# Minibinder design against an archaeal NYN domain

The target was an archaeal NYN domain-containing protein.

Target sequence: MFEKFKGKLESIVKNRKDANLAVFVDGPNILRKELNVDLAEIKRLLSKYGKIKIGKVFLNQYANNKLIEAVVNQGFESVVTVGDIDVSMAADAVEAVYNPAVQAIAFVTRDSDFLPAIVKAKRNGKETIVVLVEESSAAALKNNADHVIVLKKS

Starting binder sequence: MSKLLKFVDEDLFFFYLTIVAKQKGTEREKRAGRERFLEVFGRFLNAEGKRELEREFDRELRELRQ

Structure prediction before any mutation:
Amino acid sequence: MFEKFKGKLESIVKNRKDANLAVFVDGPNILRKELNVDLAEIKRLLSKYGKIKIGKVFLNQYANNKLIEAVVNQGFESVVTVGDIDVSMAADAVEAVYNPAVQAIAFVTRDSDFLPAIVKAKRNGKETIVVLVEESSAAALKNNADHVIVLKKS
Amino acid sequence: MSKLLKFVDEDLFFFYLTIVAKQKGTEREKRAGRERFLEVFGRFLNAEGKRELEREFDRELRELRQ
Repeated sequence: MFEKFKGKLESIVKNRKDANLAVFVDGPNILRKELNVDLAEIKRLLSKYGKIKIGKVFLNQYANNKLIEAVVNQGFESVVTVGDIDVSMAADAVEAVYNPAVQAIAFVTRDSDFLPAIVKAKRNGKETIVVLVEESSAAALKNNADHVIVLKKS
Repeated sequence: MSKLLKFVDEDLFFFYLTIVAKQKGTEREKRAGRERFLEVFGRFLNAEGKRELEREFDRELRELRQ
């Protein structure tokens, strides 16, 4: 009995208190008005996987100041990129895979182009989380991440 | 390419290379993206590897202009 209880307790602690989480948000594809996505809800749902030590929202040059302020007010860094935000997001994803201070990596995206980063993160001992807007999004991401969060179940 | 990629994970290298190759933007923006790639992976390449990769990016960019 004690060993079973101890094992369960250690799992709970590992998932919530000991893990440093990196979170990368694909702003142009996720933070669209018609999707009505809430960064605060994403942050709440991710909190069970660790403390967000690196939280970045990638935005293009057309992001307005209200959006940037909302991102910062939720405790995320806004990364405004002139050009393709995927280049900046991929750079940070690769660095997170090699970062020994990071135990978990969350990708908030609708796009399967980041599948290789998820696969490699797992093989480097990182816990991987994918946050999707819809159940039908990116089946390959769902099949390869350790955890999947779907914001809008249909 | 393998003798140029010492101490680097080939899957992540090609992942990021693919992202950089598909990037959209002006010529200046694309050059900045390639430099960002080198900031991430440059520590795993020797000087000849960096030059060869830059030649490959230049060749690929010319092909996209067609």

Nothing was tested at the bench, so every structure and every effect on binding here is a prediction.

## The binder's two helices

In trial 1, the Tyr16→Asn substitution in the binder's first helix reduced predicted affinity for the target. Neither the starting design nor the variant could be placed reliably on the target, so contacts offered no explanation. The starting design remained the running best.

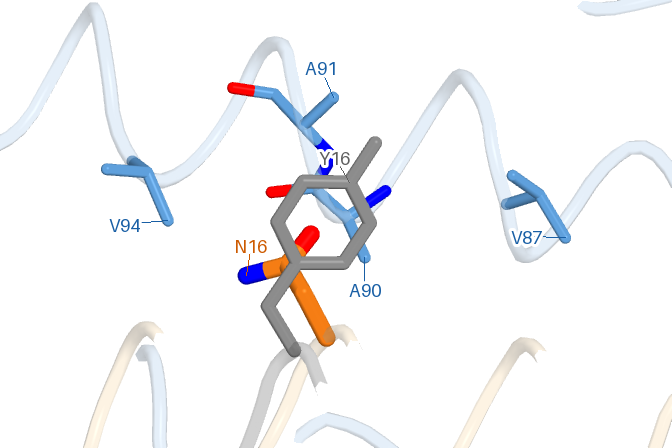
Binder Tyr16→Asn near target Val87, Ala90, Ala91 and Val94, with the old side chain gray, the new one orange and target residues blue. Each close-up shows one of several predicted models, with close polar atoms joined by dashes; the description keeps to bonds found in a majority of the models.

The computed effect of Val40→Gln in trial 2, judged against the running best, was neutral. An amide replaced a small hydrophobic group in the second helix, but the binder's placement stayed uncertain, and the mutation was dropped.

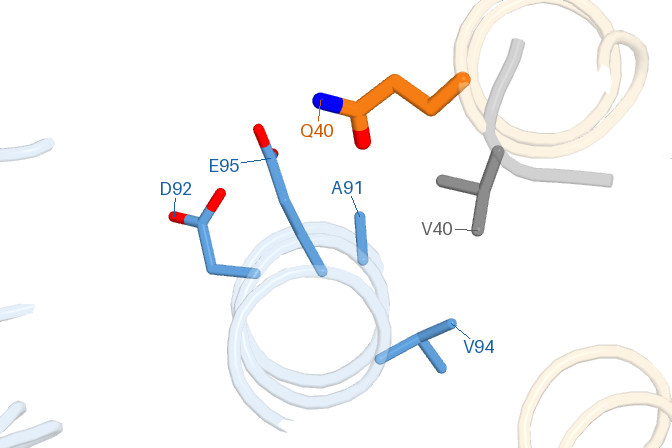
Binder Val40→Gln near target Ala91, Asp92, Val94 and Glu95.

With Asp9→Glu + Ile19→Ser included, the binder of trial 3 was predicted to underperform the running best. The pair lengthened an acidic loop residue and removed a hydrophobic side chain from the first helix. Without a dependable pose, neither could be singled out.

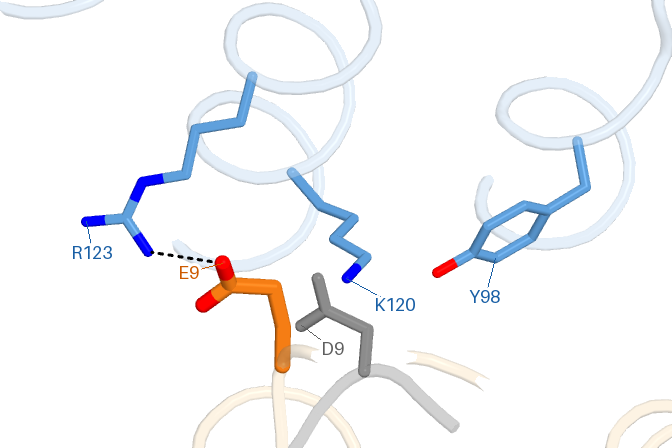
Binder Asp9→Glu near target Tyr98, Lys120 and Arg123.

Versus the running best, Phe15→Gln + Arg36→Lys bound worse in the modelling of trial 4. The first helix lost an aromatic ring and the second a guanidinium group. Again there were no trustworthy contacts to interpret, and the starting design stood.

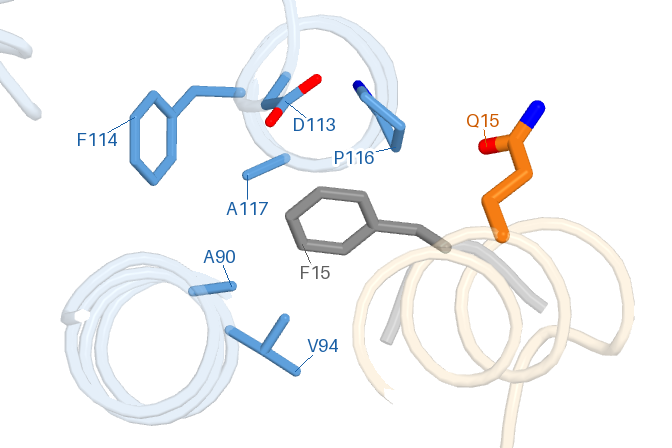
Binder Phe15→Gln near target Ala90, Val94, Asp113, Phe114, Pro116 and Ala117.

## The surface around target Val87 and Ala91

After Tyr16→Met + Gly33→Ala in trial 5, predicted binding improved greatly, and this became the running best. The binder now had a defined pose, with Met16 against target Ala91 and Ala33 against target Val87. Methionine may fit this nonpolar surface better than bulky tyrosine or polar asparagine, while alanine adds a methyl group and favors a helix more than glycine does. The credit belonged to the pair.

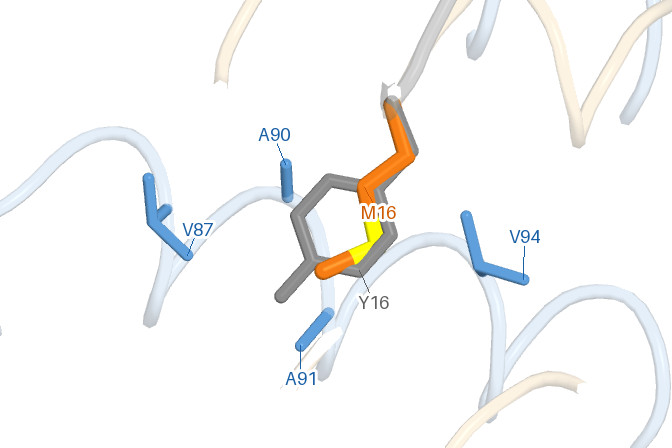
Binder Tyr16→Met near target Val87, Ala90, Ala91 and Val94.

In trial 6, the Val20→Leu + Glu29→Arg substitutions sharply reduced predicted affinity and were discarded. Leu20 lay against target Val87, as valine had. Arg29 kept the glutamate's contact with target Val82 and added a hydrogen bond to its backbone, while binder Met16 reached target Ala90. These added contacts did not explain the loss.

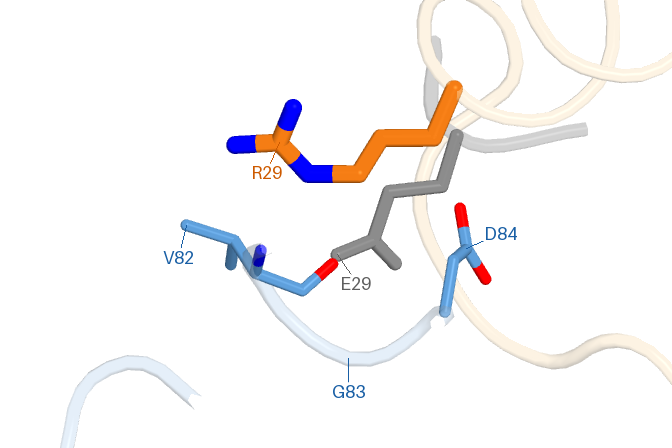
Binder Glu29→Arg near target Val82, Gly83 and Asp84.

## The hydrophobic center and its charged rim

The computed effect of Phe15→Leu + Arg36→Ala in trial 7 was a large reduction, and the pose became unreliable. In the running best, Phe15 nestled among target Ala90, Val94, Phe114, Pro116 and Ala117. Arg36 lay along target Val87 and Ala91 and formed a salt bridge with target Asp92. Leucine may underfill the ring's site, and alanine cannot make the bridge, so either could have been responsible.

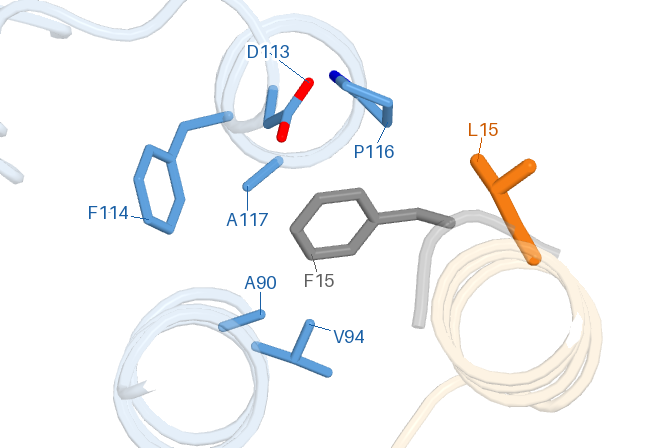
Binder Phe15→Leu near target Ala90, Val94, Asp113, Phe114, Pro116 and Ala117.

Carrying Gln23→Ser + Val40→Phe, the binder of trial 8 was expected to fall short of the running best. Ser23, like glutamine, only grazed target Asp84 and Val87. Phe40 kept valine's contacts with target Ala91 and Val94 but lost Glu95.

Elsewhere, binder Asp9, Leu12 and Ile19 lost packing against target Lys120, Val97 and Ala90, respectively. Asp9 gained a hydrogen bond to target Tyr98, and binder Met16 and Arg28 reached target Ala90 and Val82. The larger ring may have shifted the binder, and the pair was dropped.

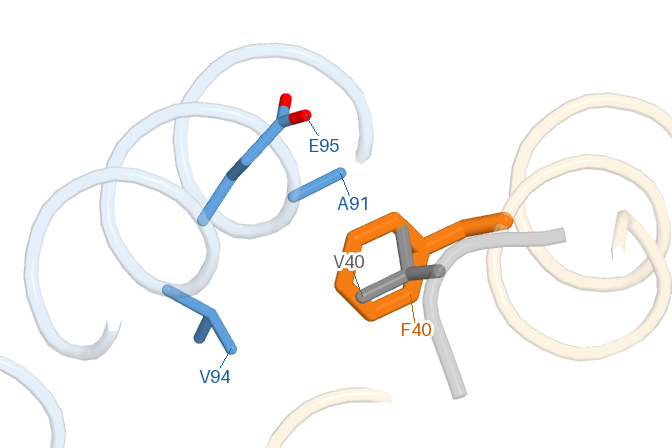
Binder Val40→Phe near target Ala91, Val94 and Glu95.

Against the running best, Lys22→Met + Arg43→His bound far worse in the prediction for trial 9. Lys22 had formed a salt bridge with target Asp113, and Arg43 with target Glu95. Methionine is uncharged and histidine mostly so, and losing these pairings plausibly explained why the variant had no settled pose.

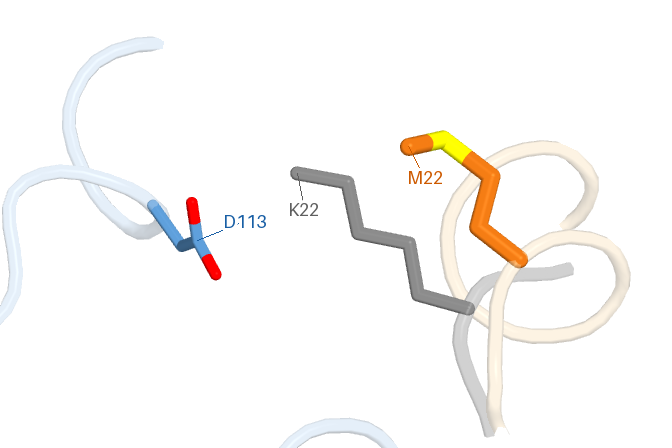
Binder Lys22→Met near target Asp113.

After Val8→Ile + Arg36→Lys in trial 10, modelled binding fell steeply and the placement was again uncertain. Binder Val8, in a loop, had made no lasting target contact, so suspicion fell on Arg36. Lysine keeps the charge but is shorter and may engage target Asp92 less well. Position 36 was never changed alone, so this remained an inference.

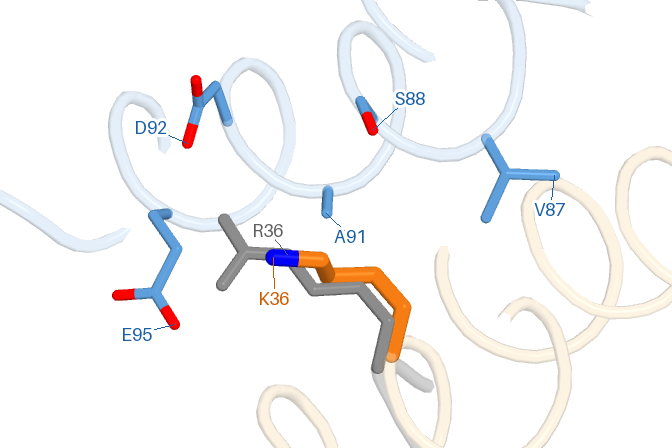
Binder Arg36→Lys near target Val87, Ser88, Ala91, Asp92 and Glu95.

In trial 11, the Met16→Leu substitution enhanced predicted affinity and was carried into the running best. Methionine had rested on target Ala91, whereas leucine covered Ala90 as well. Its branched, less flexible side chain probably suited the shallow surface left by the small alanines.

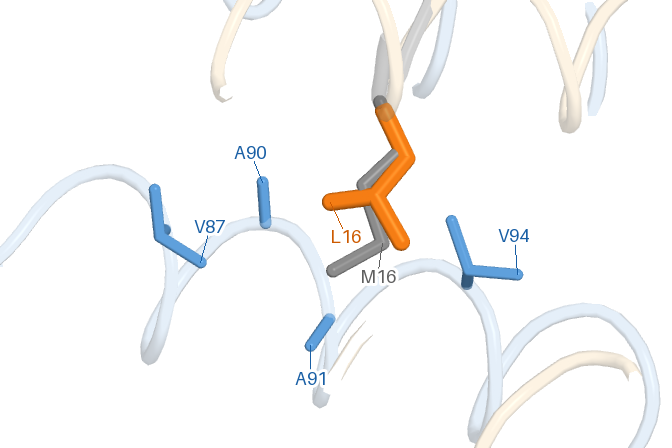
Binder Met16→Leu near target Val87, Ala90, Ala91 and Val94.

The computed effect of Thr18→Arg + Gln23→Glu in trial 12 was neutral, and neither was kept. Binder position 18 had no consistent target contact with either side chain. Gln23 had packed against target Val87 in the running best, while glutamate only brushed Val87 and Asp84.

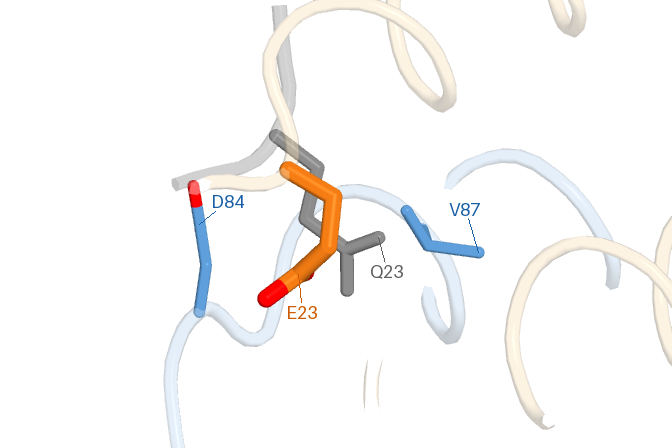
Binder Gln23→Glu near target Asp84 and Val87.

With Leu12→Tyr + Leu16→Met, the binder of trial 13 was predicted to trail the running best by a wide margin. Leu12 had packed against target Val94, Val97, Tyr98 and Lys120. Tyrosine gave up Val97 and Tyr98 for Ala90 and Ala117, and hydrogen-bonded to the Ala90 backbone.

Binder Phe15, Ile19 and Gln23 lost target Val94, Ala90 and Val87, respectively, while binder Arg28 and Glu29 gained contacts around target Gln61, Val82 and Gly83. Tyrosine may have displaced its neighbors. The return to methionine also undid the previous gain, although Met16 still touched both target alanines.

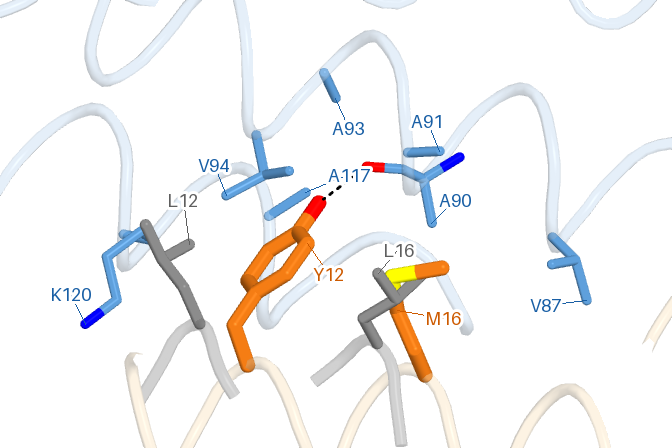
Binder Leu12→Tyr + Leu16→Met near target Val87, Ala90, Ala91, Ala93, Val94, Ala117 and Lys120.

## The loops and edges of the interface

Versus the running best, Phe7→Pro + Phe44→His was modelled to bind better in trial 14, and both mutations were carried forward. Neither loop phenylalanine had held a target contact. Pro7 just grazed target Tyr98, and His44 made no persistent contact. Proline may have stiffened the loop ahead of the first helix, but the contacts explained little.

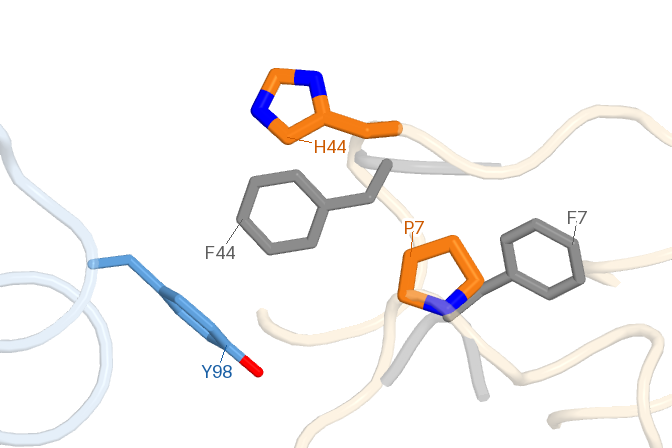
Binder Phe7→Pro + Phe44→His, with target Tyr98.

After Lys22→Arg in trial 15, predicted binding was essentially unchanged, so lysine stayed. Arginine kept the salt bridge to target Asp113, packed against that residue and added bridges to target Asp86 and Asp111. A positive charge seemed sufficient here, perhaps because water competes with additional ion pairs at the edge.

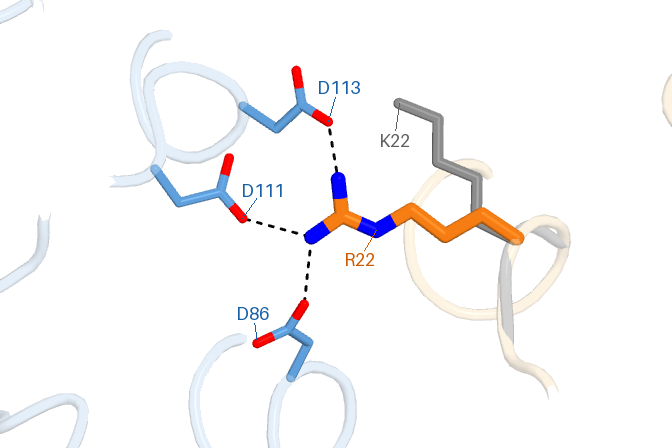
Binder Lys22→Arg near target Asp86, Asp111 and Asp113.

In trial 16, the Lys6→Arg substitution was neutral for predicted affinity and was not kept. It preserved the charge at a binder loop position where neither side chain engaged the target consistently.

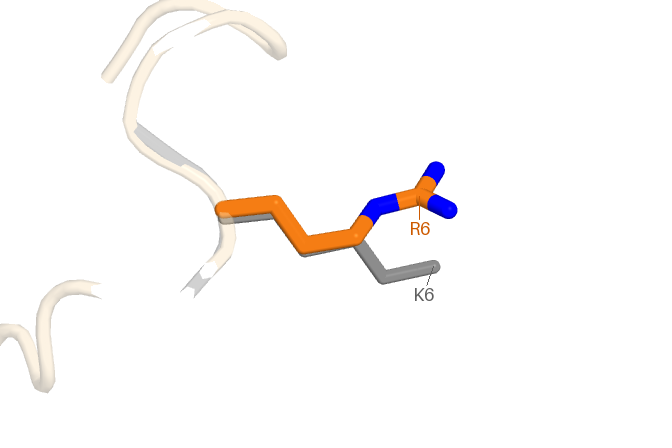
Binder Lys6→Arg, with no target residue close enough to be drawn.

The computed effect of Gln23→Glu + Glu29→Val in trial 17 was a large reduction, with no dependable pose remaining. Gln23 had rested on target Val87, and Glu29 on target Val82. Glutamate at 23 would bring a negative charge near target Asp84, and valine at 29 is shorter and less suited to a helix. Either could have contributed.

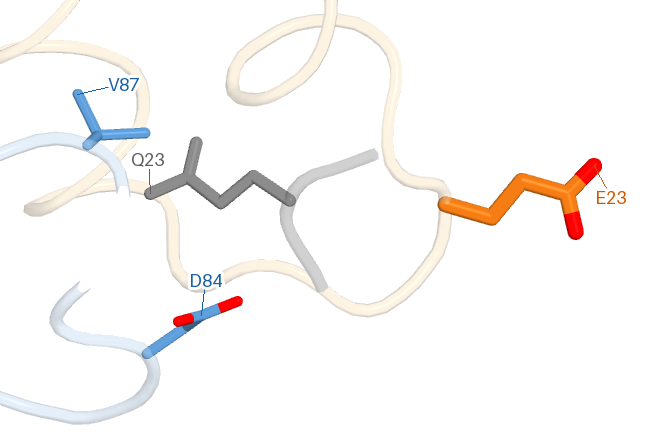
Binder Gln23→Glu near target Asp84 and Val87, with the variant overlaid on the earlier design's pose.

With Lys6→Arg + Gln23→Glu, the binder of trial 18 was predicted to fall far below the running best, and it too could not be placed reliably. Because Lys6→Arg alone had been neutral, Gln23→Glu was the likely cause, perhaps through repulsion from target Asp84. Any such penalty depended on context, since Glu23 was tolerated in trial 12, alongside Arg18 and before Pro7 and His44 were added. The contacts did not explain that difference.

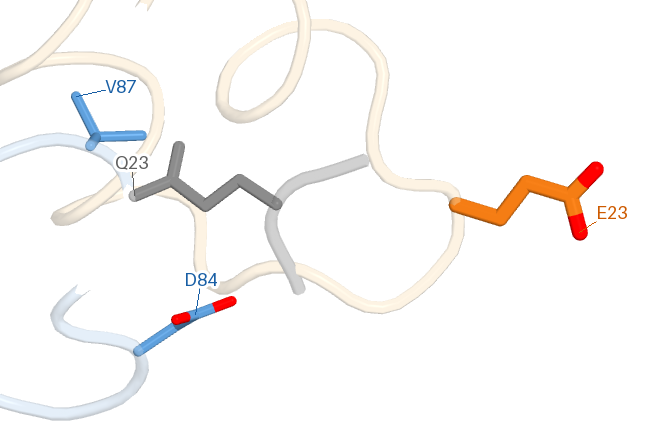
Binder Gln23→Glu near target Asp84 and Val87, with this variant superimposed on the earlier design's pose.

## What this target wants from a binder

The best design overall came from trial 14 and differed from the start by Phe7→Pro + Tyr16→Leu + Gly33→Ala + Phe44→His. It was predicted to bind far better than the start, with a confidently modelled interface.

Final binder sequence: MSKLLKPVDEDLFFFLLTIVAKQKGTEREKRAARERFLEVFGRHLNAEGKRELEREFDRELRELRQ

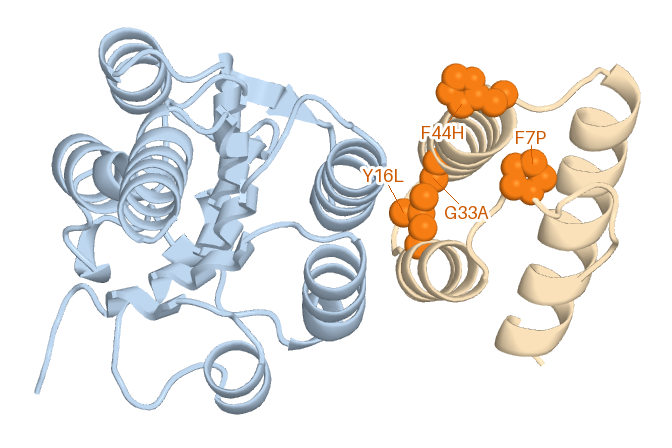
The final complex, with the target pale blue, the binder pale orange and side chains that differ from the start as orange spheres.

The predictions favored a hydrophobic face laid along target Val87, Ala90, Ala91, Val94, Val97 and Tyr98. The binder's first helix supplied Leu12, Leu16, Ile19 and Val20, with the Phe15 ring reaching target Phe114, Pro116 and Ala117. The second supplied small side chains at Ala33 and Val40, and Phe41 against target Val94 and Tyr98. The clearest single preference was leucine over methionine at binder position 16.

Around that center, the predictions favored complementary charges: binder Asp9 and Asp11 by target Lys120, lysine or arginine at binder position 22 by target Asp113, and binder Arg43 by target Glu95. Binder Arg36 also appeared worth keeping, although in the final model it packed on target Ala91 without its earlier salt bridge.

The predictions disfavored variants with aromatic rings at binder positions 12 or 40, smaller residues at 15, replacements at 29 or 36, or lost positive charges at 22 and 43, though all that evidence came from paired mutations. In the final design they also favored neutral glutamine over glutamate at binder position 23. Extra hydrogen bonds and salt bridges did not by themselves bring better predicted binding.